Side-chain changes at the interface of a nanobody and a cold-shock protein

The starting design was a 121-residue nanobody that lay across the exposed aromatic side chains on the strands of its target, a cold-shock protein from the Terrabacteria group. All structures and binding outcomes described here were computed rather than measured, and residues are numbered sequentially along each chain.

Target: MAIGTVKWFNAEKGYGFIAVDGAGDDVFVHYSAIETSGFRSLDEGQKVEFDVSQSPKGQQAEHVKPLS

Starting design: DVQLVESGGGLVQAGGSLRLSCAASGFTVSTSDMYWGRQAPGKGREWVSFIEGGRGDTAYASSVKGRFTISRDNAKNTLYLQMNNLKPEDTALYYCAKLTVLDSGAYFQSWGQGTQVTVSS

Co-folded model of the target and the binder:
């Protein structure tokens, strides 16, 4: 469980990057990982709660929940 | 075989400018989603700037917006980062990356060795 701030998200391409609070690499996020009742998109500067999935190919965010 | 070679780094005083180059081989820059990242000493890797394959739409981290410009030269198959009004906090190893996003939402990235940028106060 991590908290971070959306650095950038391209709604047309469906992905972006999250700056993780604390130390660590920026983490890739795909729109399919966003848990929201509406349109699956994120805004620059939005705080989010998420899990980090680790694989040989890189880290990406899962179960991404916007924090208001 | 994807290969990315960064160059153009160096020592520069605060307020100065540098232009980084990323020579690519094994793929076509103009049709690839690409980005510049950086890693400061003791820090994680930070995404800095993005350029969309094809259309060429760009995006920047807020810390560099208005100061850095990402561009490409299709004839040379090369990605650039023009860095103006440099600050000591921009000191980092800068690398370019090719981003591939699968339909499943998984992704892959390929990146080079990087080029060091050091900004003195």

The binder's Tyr35, Trp47, Phe50, Ala59, Leu99 and Val101 covered target Trp8, Tyr15, Phe17 and Phe28. Around this patch, binder Asp33, Arg45 and Glu46 formed salt bridges with target Lys13, Asp25 and Lys7, respectively, while CDR3 reached the target segment from Lys57 to Gln60. Each variant was built on and compared with the best design so far, called the parent.

The first variant carried tyrosine in place of Ala106, which grazed target Gln60, and glutamate in place of Phe108, which rested against target Lys57. These CDR3 changes were classed as neutral for predicted affinity and were not kept. Both new side chains only brushed those partners, suggesting some tolerance at this edge.

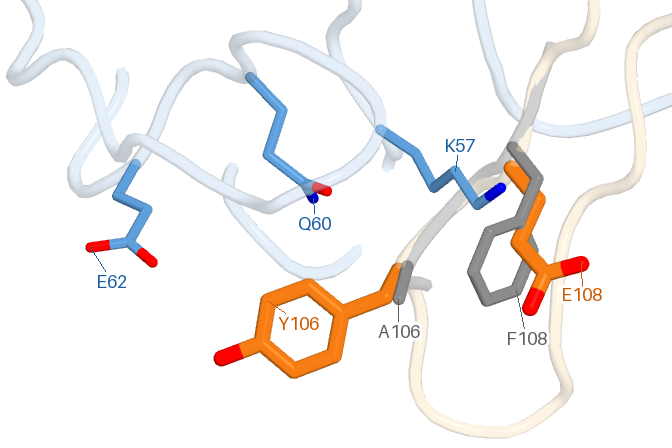
Tyr106 and Glu108 near target Lys57, Gln60 and Glu62, with old side chains gray, new ones orange and target residues blue. In every panel, a dashed line is a polar contact in that particular model; the text follows the consensus of the predictions, so the two can differ.

Valine was next tried in place of CDR2 Phe50, which contacted target Trp8 and Tyr15, with leucine in place of CDR3 Gly105, whose backbone hydrogen-bonded to target Gln60. The variant was predicted to perform worse than the parent. It docked differently, with Val50 against target Phe17 and Leu105 lacking a stable partner. Either the missing ring or the loss of glycine's flexibility could have been responsible.

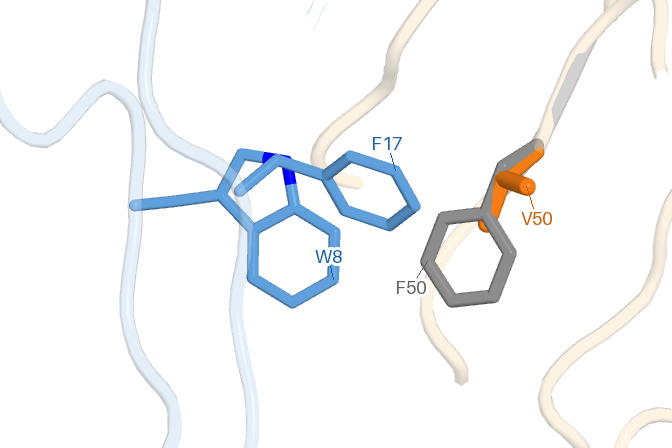
Valine in place of Phe50 near target Trp8 and Phe17, with the parent overlaid on the new pose.

Within CDR3, tyrosine took the place of Val101, which touched target Tyr15 and Phe28, and asparagine that of Tyr107, which lay against target Phe28, Gln59 and Gln60. The computed verdict was that binding was destabilized. Tyr101 met target Phe28 and His30, while Asn107 retained Phe28 and hydrogen-bonded to Gln60. These bonds apparently did not repay the contacts surrendered at target Tyr15 and Gln59.

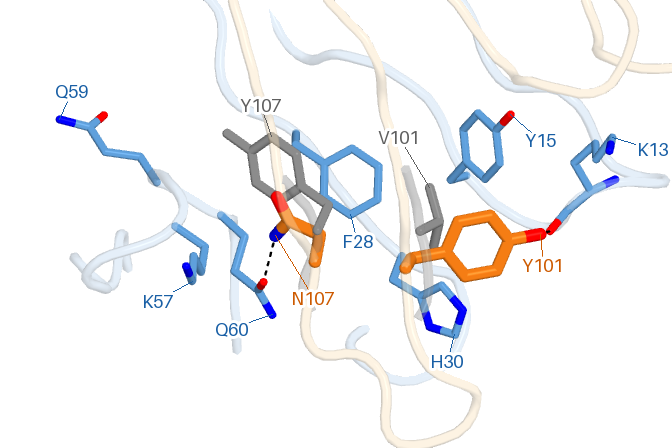
Tyr101 and Asn107 among target Tyr15, Phe28, His30, Gln59 and Gln60.

The binder was then given aspartate in place of CDR2 Glu52, which touched target Lys13 near the like-charged Glu12, and arginine in place of Tyr107, beside target Phe28. Its predicted affinity rose, and this variant became the parent. Asp52 formed a salt bridge with target Lys13 and no longer approached Glu12. Arg107 lay along target Phe28 and Gly58 and hydrogen-bonded to Gln59 and Gln60. The shorter acid probably eased repulsion, and arginine combines a greasy stem with a polar tip, but neither change was tested alone.

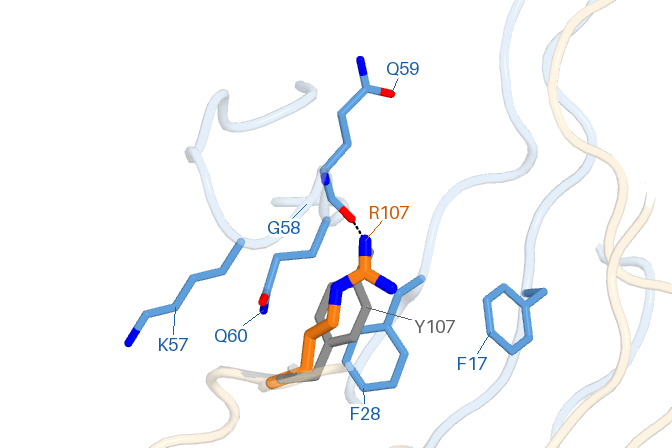
Arginine in place of Tyr107 beside target Phe28, Gly58, Gln59 and Gln60.

Another variant restored tyrosine in place of Arg107, by target Phe28 and Gly58, and put tryptophan in place of CDR3 Gln109, which skimmed target Lys57. With these changes, affinity was expected to fall sharply. Both rings reached target Phe28, but the binder shifted, losing the Asp52 salt bridge, the Gly105 hydrogen bond and Val101's contact with Phe28. The added bulk may have displaced the loop.

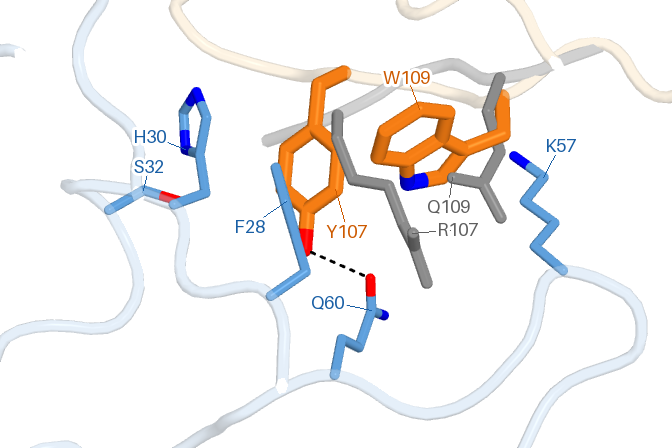
Tyr107 and Trp109 near target Phe28, His30, Lys57 and Gln60, with the parent overlaid on the new pose.

Tyrosine in place of Arg107 was also paired with tryptophan in place of Val101, the neighbor of target Tyr15 and Phe28. In the modelled complex, this pair was strongly affinity-reducing. Trp101 added target His30, but Tyr107 lacked arginine's contacts with target Gly58 and Gln59, and Gly105 again lost its bond. More aromatic surface seemed a poor substitute for these interactions.

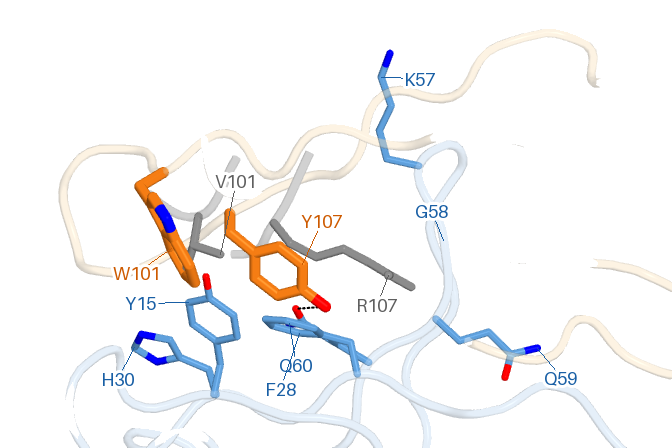
Trp101 and Tyr107 among target Tyr15, Phe28, His30 and Gln60.

Leucine was introduced in place of CDR1 Tyr35, which leaned on target Phe17, and lysine in place of CDR2 Ala59, which met target Trp8. The prediction classed the variant as far weaker. Neither new residue held a contact, and Leu99 and Arg107 each lost an interaction. Leucine probably lacked the reach of tyrosine, while a long, charged lysine may have fitted poorly against the target's indole ring.

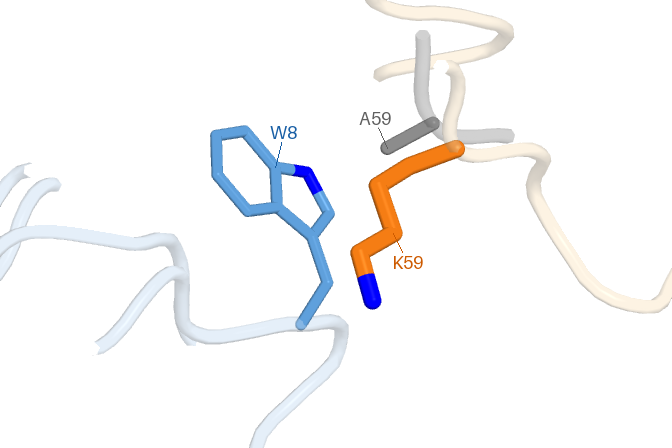
Lysine in place of Ala59 beside target Trp8.

The next changes were tyrosine in place of Asp52, the partner of target Lys13, and phenylalanine in place of CDR3 Leu99, which sat on target Tyr15 and Phe28. This variant was predicted to perform far worse than the parent. No reliable binding arrangement emerged, so lost charge pairing and crowding remained conjectures.

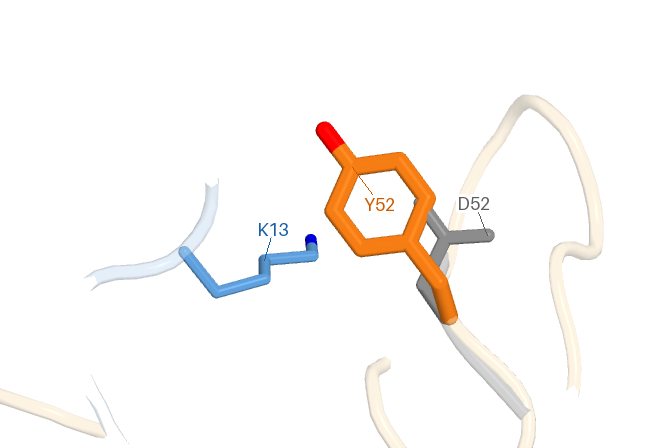
Tyrosine in place of Asp52 near target Lys13, with the variant overlaid on the parent's pose.

Proline was put in place of Leu99 and glycine in place of Arg107, exchanging two side chains that touched target Phe28. The computed verdict was a large destabilization. Pro99 kept only target Tyr15 and Gly107 only its backbone bond to target Gln60, while Val101 left target Tyr15 and Phe28 for His30. Uncovering Phe28 and altering the loop's flexibility were both plausible costs.

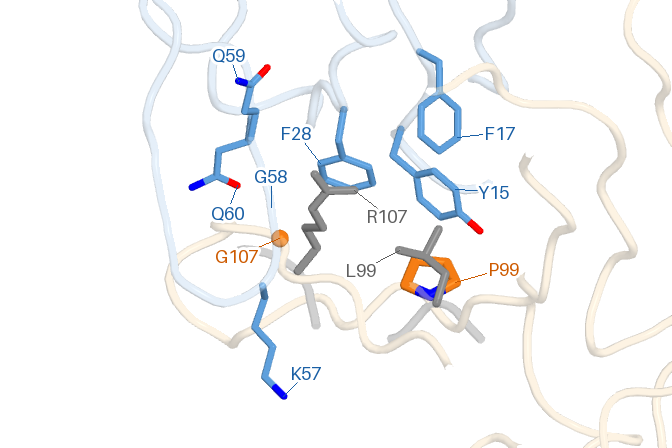
Pro99 and Gly107 near target Tyr15, Phe17, Phe28 and Gln60.

The binder next received histidine in place of CDR2 Arg55, which formed a salt bridge with target Glu12, and phenylalanine in place of Leu99, over target Tyr15 and Phe28. Its predicted affinity fell steeply. His55 scarcely reached Glu12, and although Phe99 added target Phe17, both Gly105 and Arg107 lost their backbone bonds to target Gln60. The larger ring may have unseated CDR3, though the missing salt bridge could also have mattered.

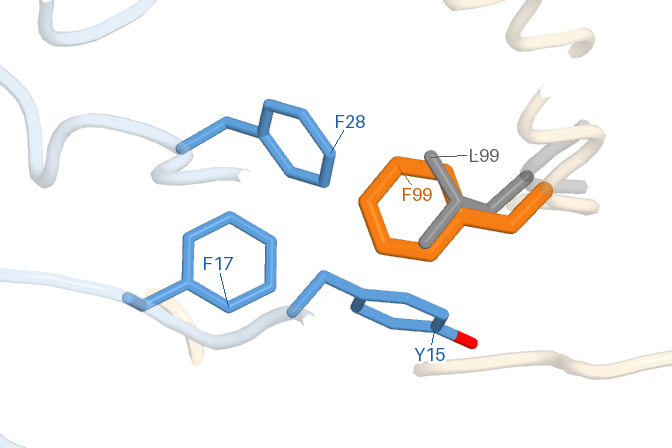
Phenylalanine in place of Leu99 beside target Tyr15, Phe17 and Phe28.

Valine in place of Phe50, on target Trp8 and Tyr15, was combined with glutamate in place of Asp52, at target Lys13. A binder carrying both was expected to lose much of its affinity. Glu52 kept the salt bridge and reached target Trp8 and Asn10, but the pose differed, with Val50 again on target Phe17. This recurrence suggested that a ring at position 50 helped orient the binder.

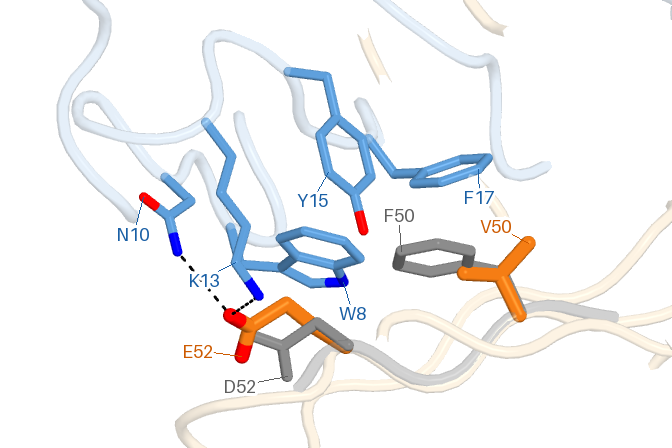
Val50 and Glu52 near target Trp8, Asn10, Lys13 and Phe17, with the parent overlaid on the new pose.

Tryptophan was then tried in place of Phe50, against the same target rings, with valine in place of CDR3 Thr100, which had no lasting contact. In the modelled complex the pair was affinity-enhancing, and it was carried forward. Trp50 retained target Trp8 and Tyr15, added Lys13 and hydrogen-bonded to Tyr15, although Asp52 lost its hold on Lys13. The broader ring and its hydrogen-bond donor offered a likely explanation, but an indirect contribution from Val100, also out of contact, could not be excluded.

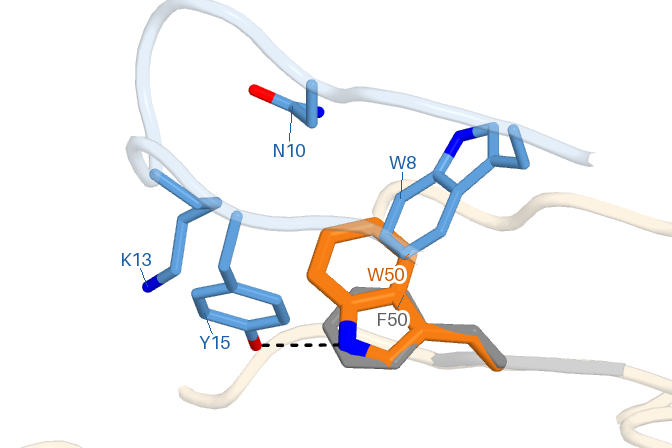
Tryptophan in place of Phe50 among target Trp8, Asn10, Lys13 and Tyr15.

On this parent, valine took the place of Tyr35 and glutamine that of Ala59, the respective partners of target Phe17 and Trp8. The changes were classed as greatly reducing predicted affinity. The binder could not be placed with confidence, so no contacts explained the result, though it echoed the earlier loss at these positions.

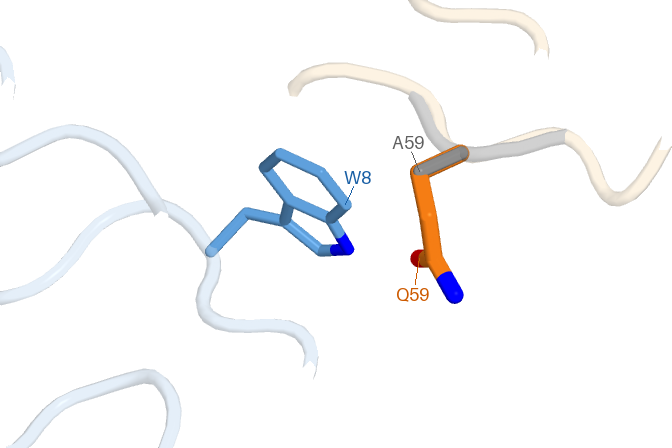
Glutamine in place of Ala59 near target Trp8, with the variant overlaid on the parent's pose.

The following variant had phenylalanine in place of CDR1 Val29, which lacked a stable target contact, and aspartate in place of Gln109, at the fringe of target Lys57. It was predicted to outperform the parent and succeeded it. Phe29 remained out of contact and Asp109 only grazed Lys57, so direct contacts did not explain the gain. Elsewhere, Asp52 regained its salt bridge and Leu99 moved from target Phe28 to Phe17. Subtle loop adjustment or longer-range attraction to the lysine may have helped.

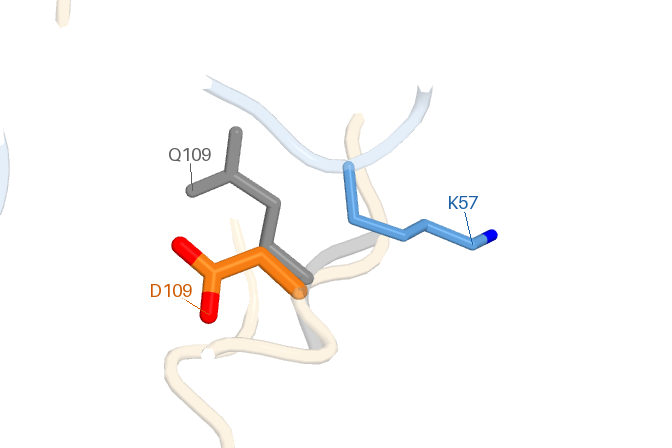
Aspartate in place of Gln109 near target Lys57.

Leucine was put in place of Trp50, which spanned target Trp8, Lys13 and Tyr15, and arginine in place of Asp52, paired with that lysine. Binding was computed to be severely destabilized. Leu50 touched target Trp8 and Phe17, Arg52 merely brushed target Asn10, and Tyr35 and Leu99 both left Phe17. Losing the indole and bringing a positive charge toward Lys13 were probably both unfavorable.

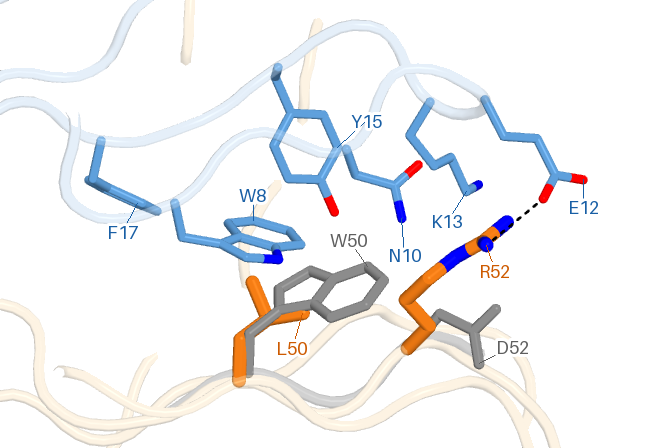
Leu50 and Arg52 among target Trp8, Asn10, Lys13, Tyr15 and Phe17.

The binder was also modified with valine in place of Tyr35 and methionine in place of Leu99, both then touching target Phe17. Its predicted affinity dropped markedly. In a shifted pose, Val35 had no stable partner, Met99 kept only target Tyr15, and Val101 and Gly105 lost contacts. Withdrawal from Phe17 seemed to loosen the wider interface.

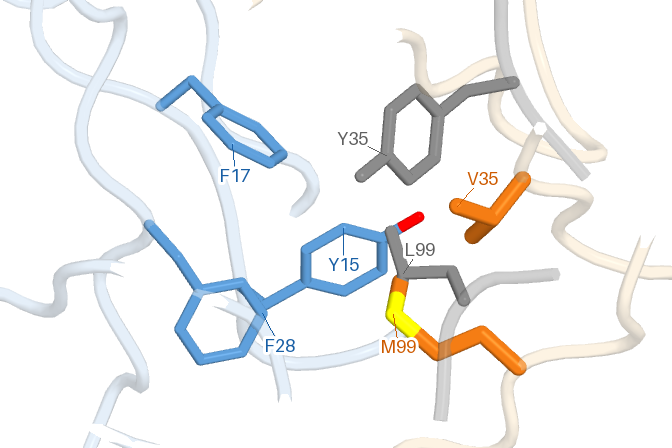
Val35 and Met99 near target Tyr15, Phe17 and Phe28.

Tryptophan was introduced in place of both Asp52, at target Lys13, and Phe108, on target Lys57. With this pair, affinity was expected to be far lower. Trp52 touched target Trp8, Asn10 and Lys13 and hydrogen-bonded to Tyr15, while Trp108 added target Pro56. These richer contacts did not account for the loss, although removing the negative charge near Lys13 may have contributed.

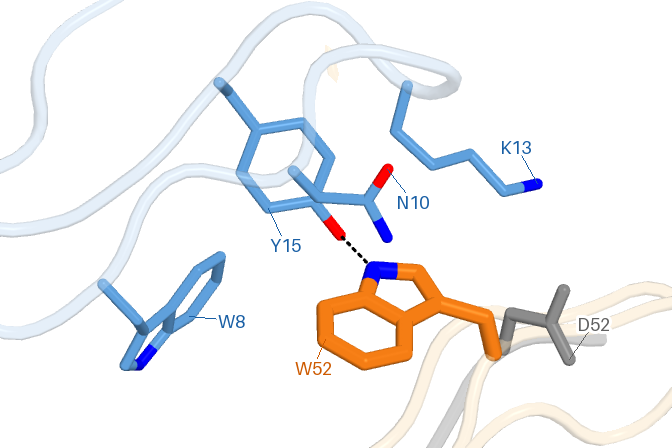
Tryptophan in place of Asp52 among target Trp8, Asn10, Lys13 and Tyr15.

Glutamate was tried in place of CDR1 Asp33, which bonded to target Lys13 and Tyr15, with asparagine in place of Ala106, just within reach of target Gln60. In the modelled complex the pair was affinity-neutral, and the parent was retained. Glu33 preserved both bonds and Asn106 hydrogen-bonded to Gln60, while Asp52 lost its packing against Lys13 and Leu99 returned from target Phe17 to Phe28. Conserving the charge at position 33 probably limited the disturbance.

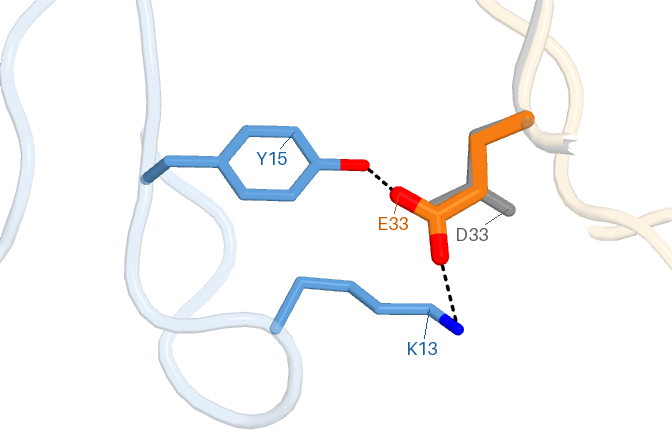
Glutamate in place of Asp33 beside target Lys13 and Tyr15.

The best design overall thus carried Phe29, Trp50, Asp52, Val100, Arg107 and Asp109. It was predicted to bind far better than the starting design, through a confidently modelled interface.

Final design: DVQLVESGGGLVQAGGSLRLSCAASGFTFSTSDMYWGRQAPGKGREWVSWIDGGRGDTAYASSVKGRFTISRDNAKNTLYLQMNNLKPEDTALYYCAKLVVLDSGARFDSWGQGTQVTVSS

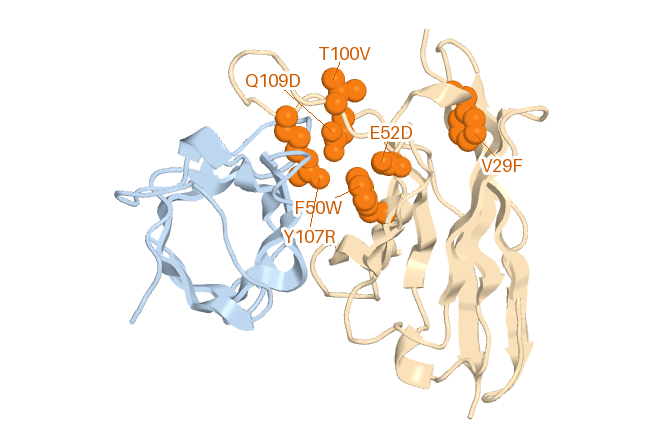
The final complex, with the target pale blue, the binder pale orange and the changed side chains as orange spheres.

Taken together, the predictions favored a closely fitted cover for the target's aromatic patch: binder Tyr35 on Phe17, Trp47 and Trp50 around Trp8, a small Ala59, and the moderately sized aliphatic Leu99 and Val101. At the rim they favored an acid at binder position 33 and a short one at 52 facing target Lys13, with Gly105 and Arg107 holding backbone bonds to target Gln60. The framework contacts of Arg45, Glu46, Trp47 and Lys65 persisted but were never varied, and position 106 appeared tolerant. Because changes came in pairs, these individual preferences remained inferences. The predictions argued against shrinking the aromatics at binder positions 35 and 50, placing bulk or positive charge at 52, lengthening 59, and putting large rings at 99 or 101, even where those rings touched more of the target.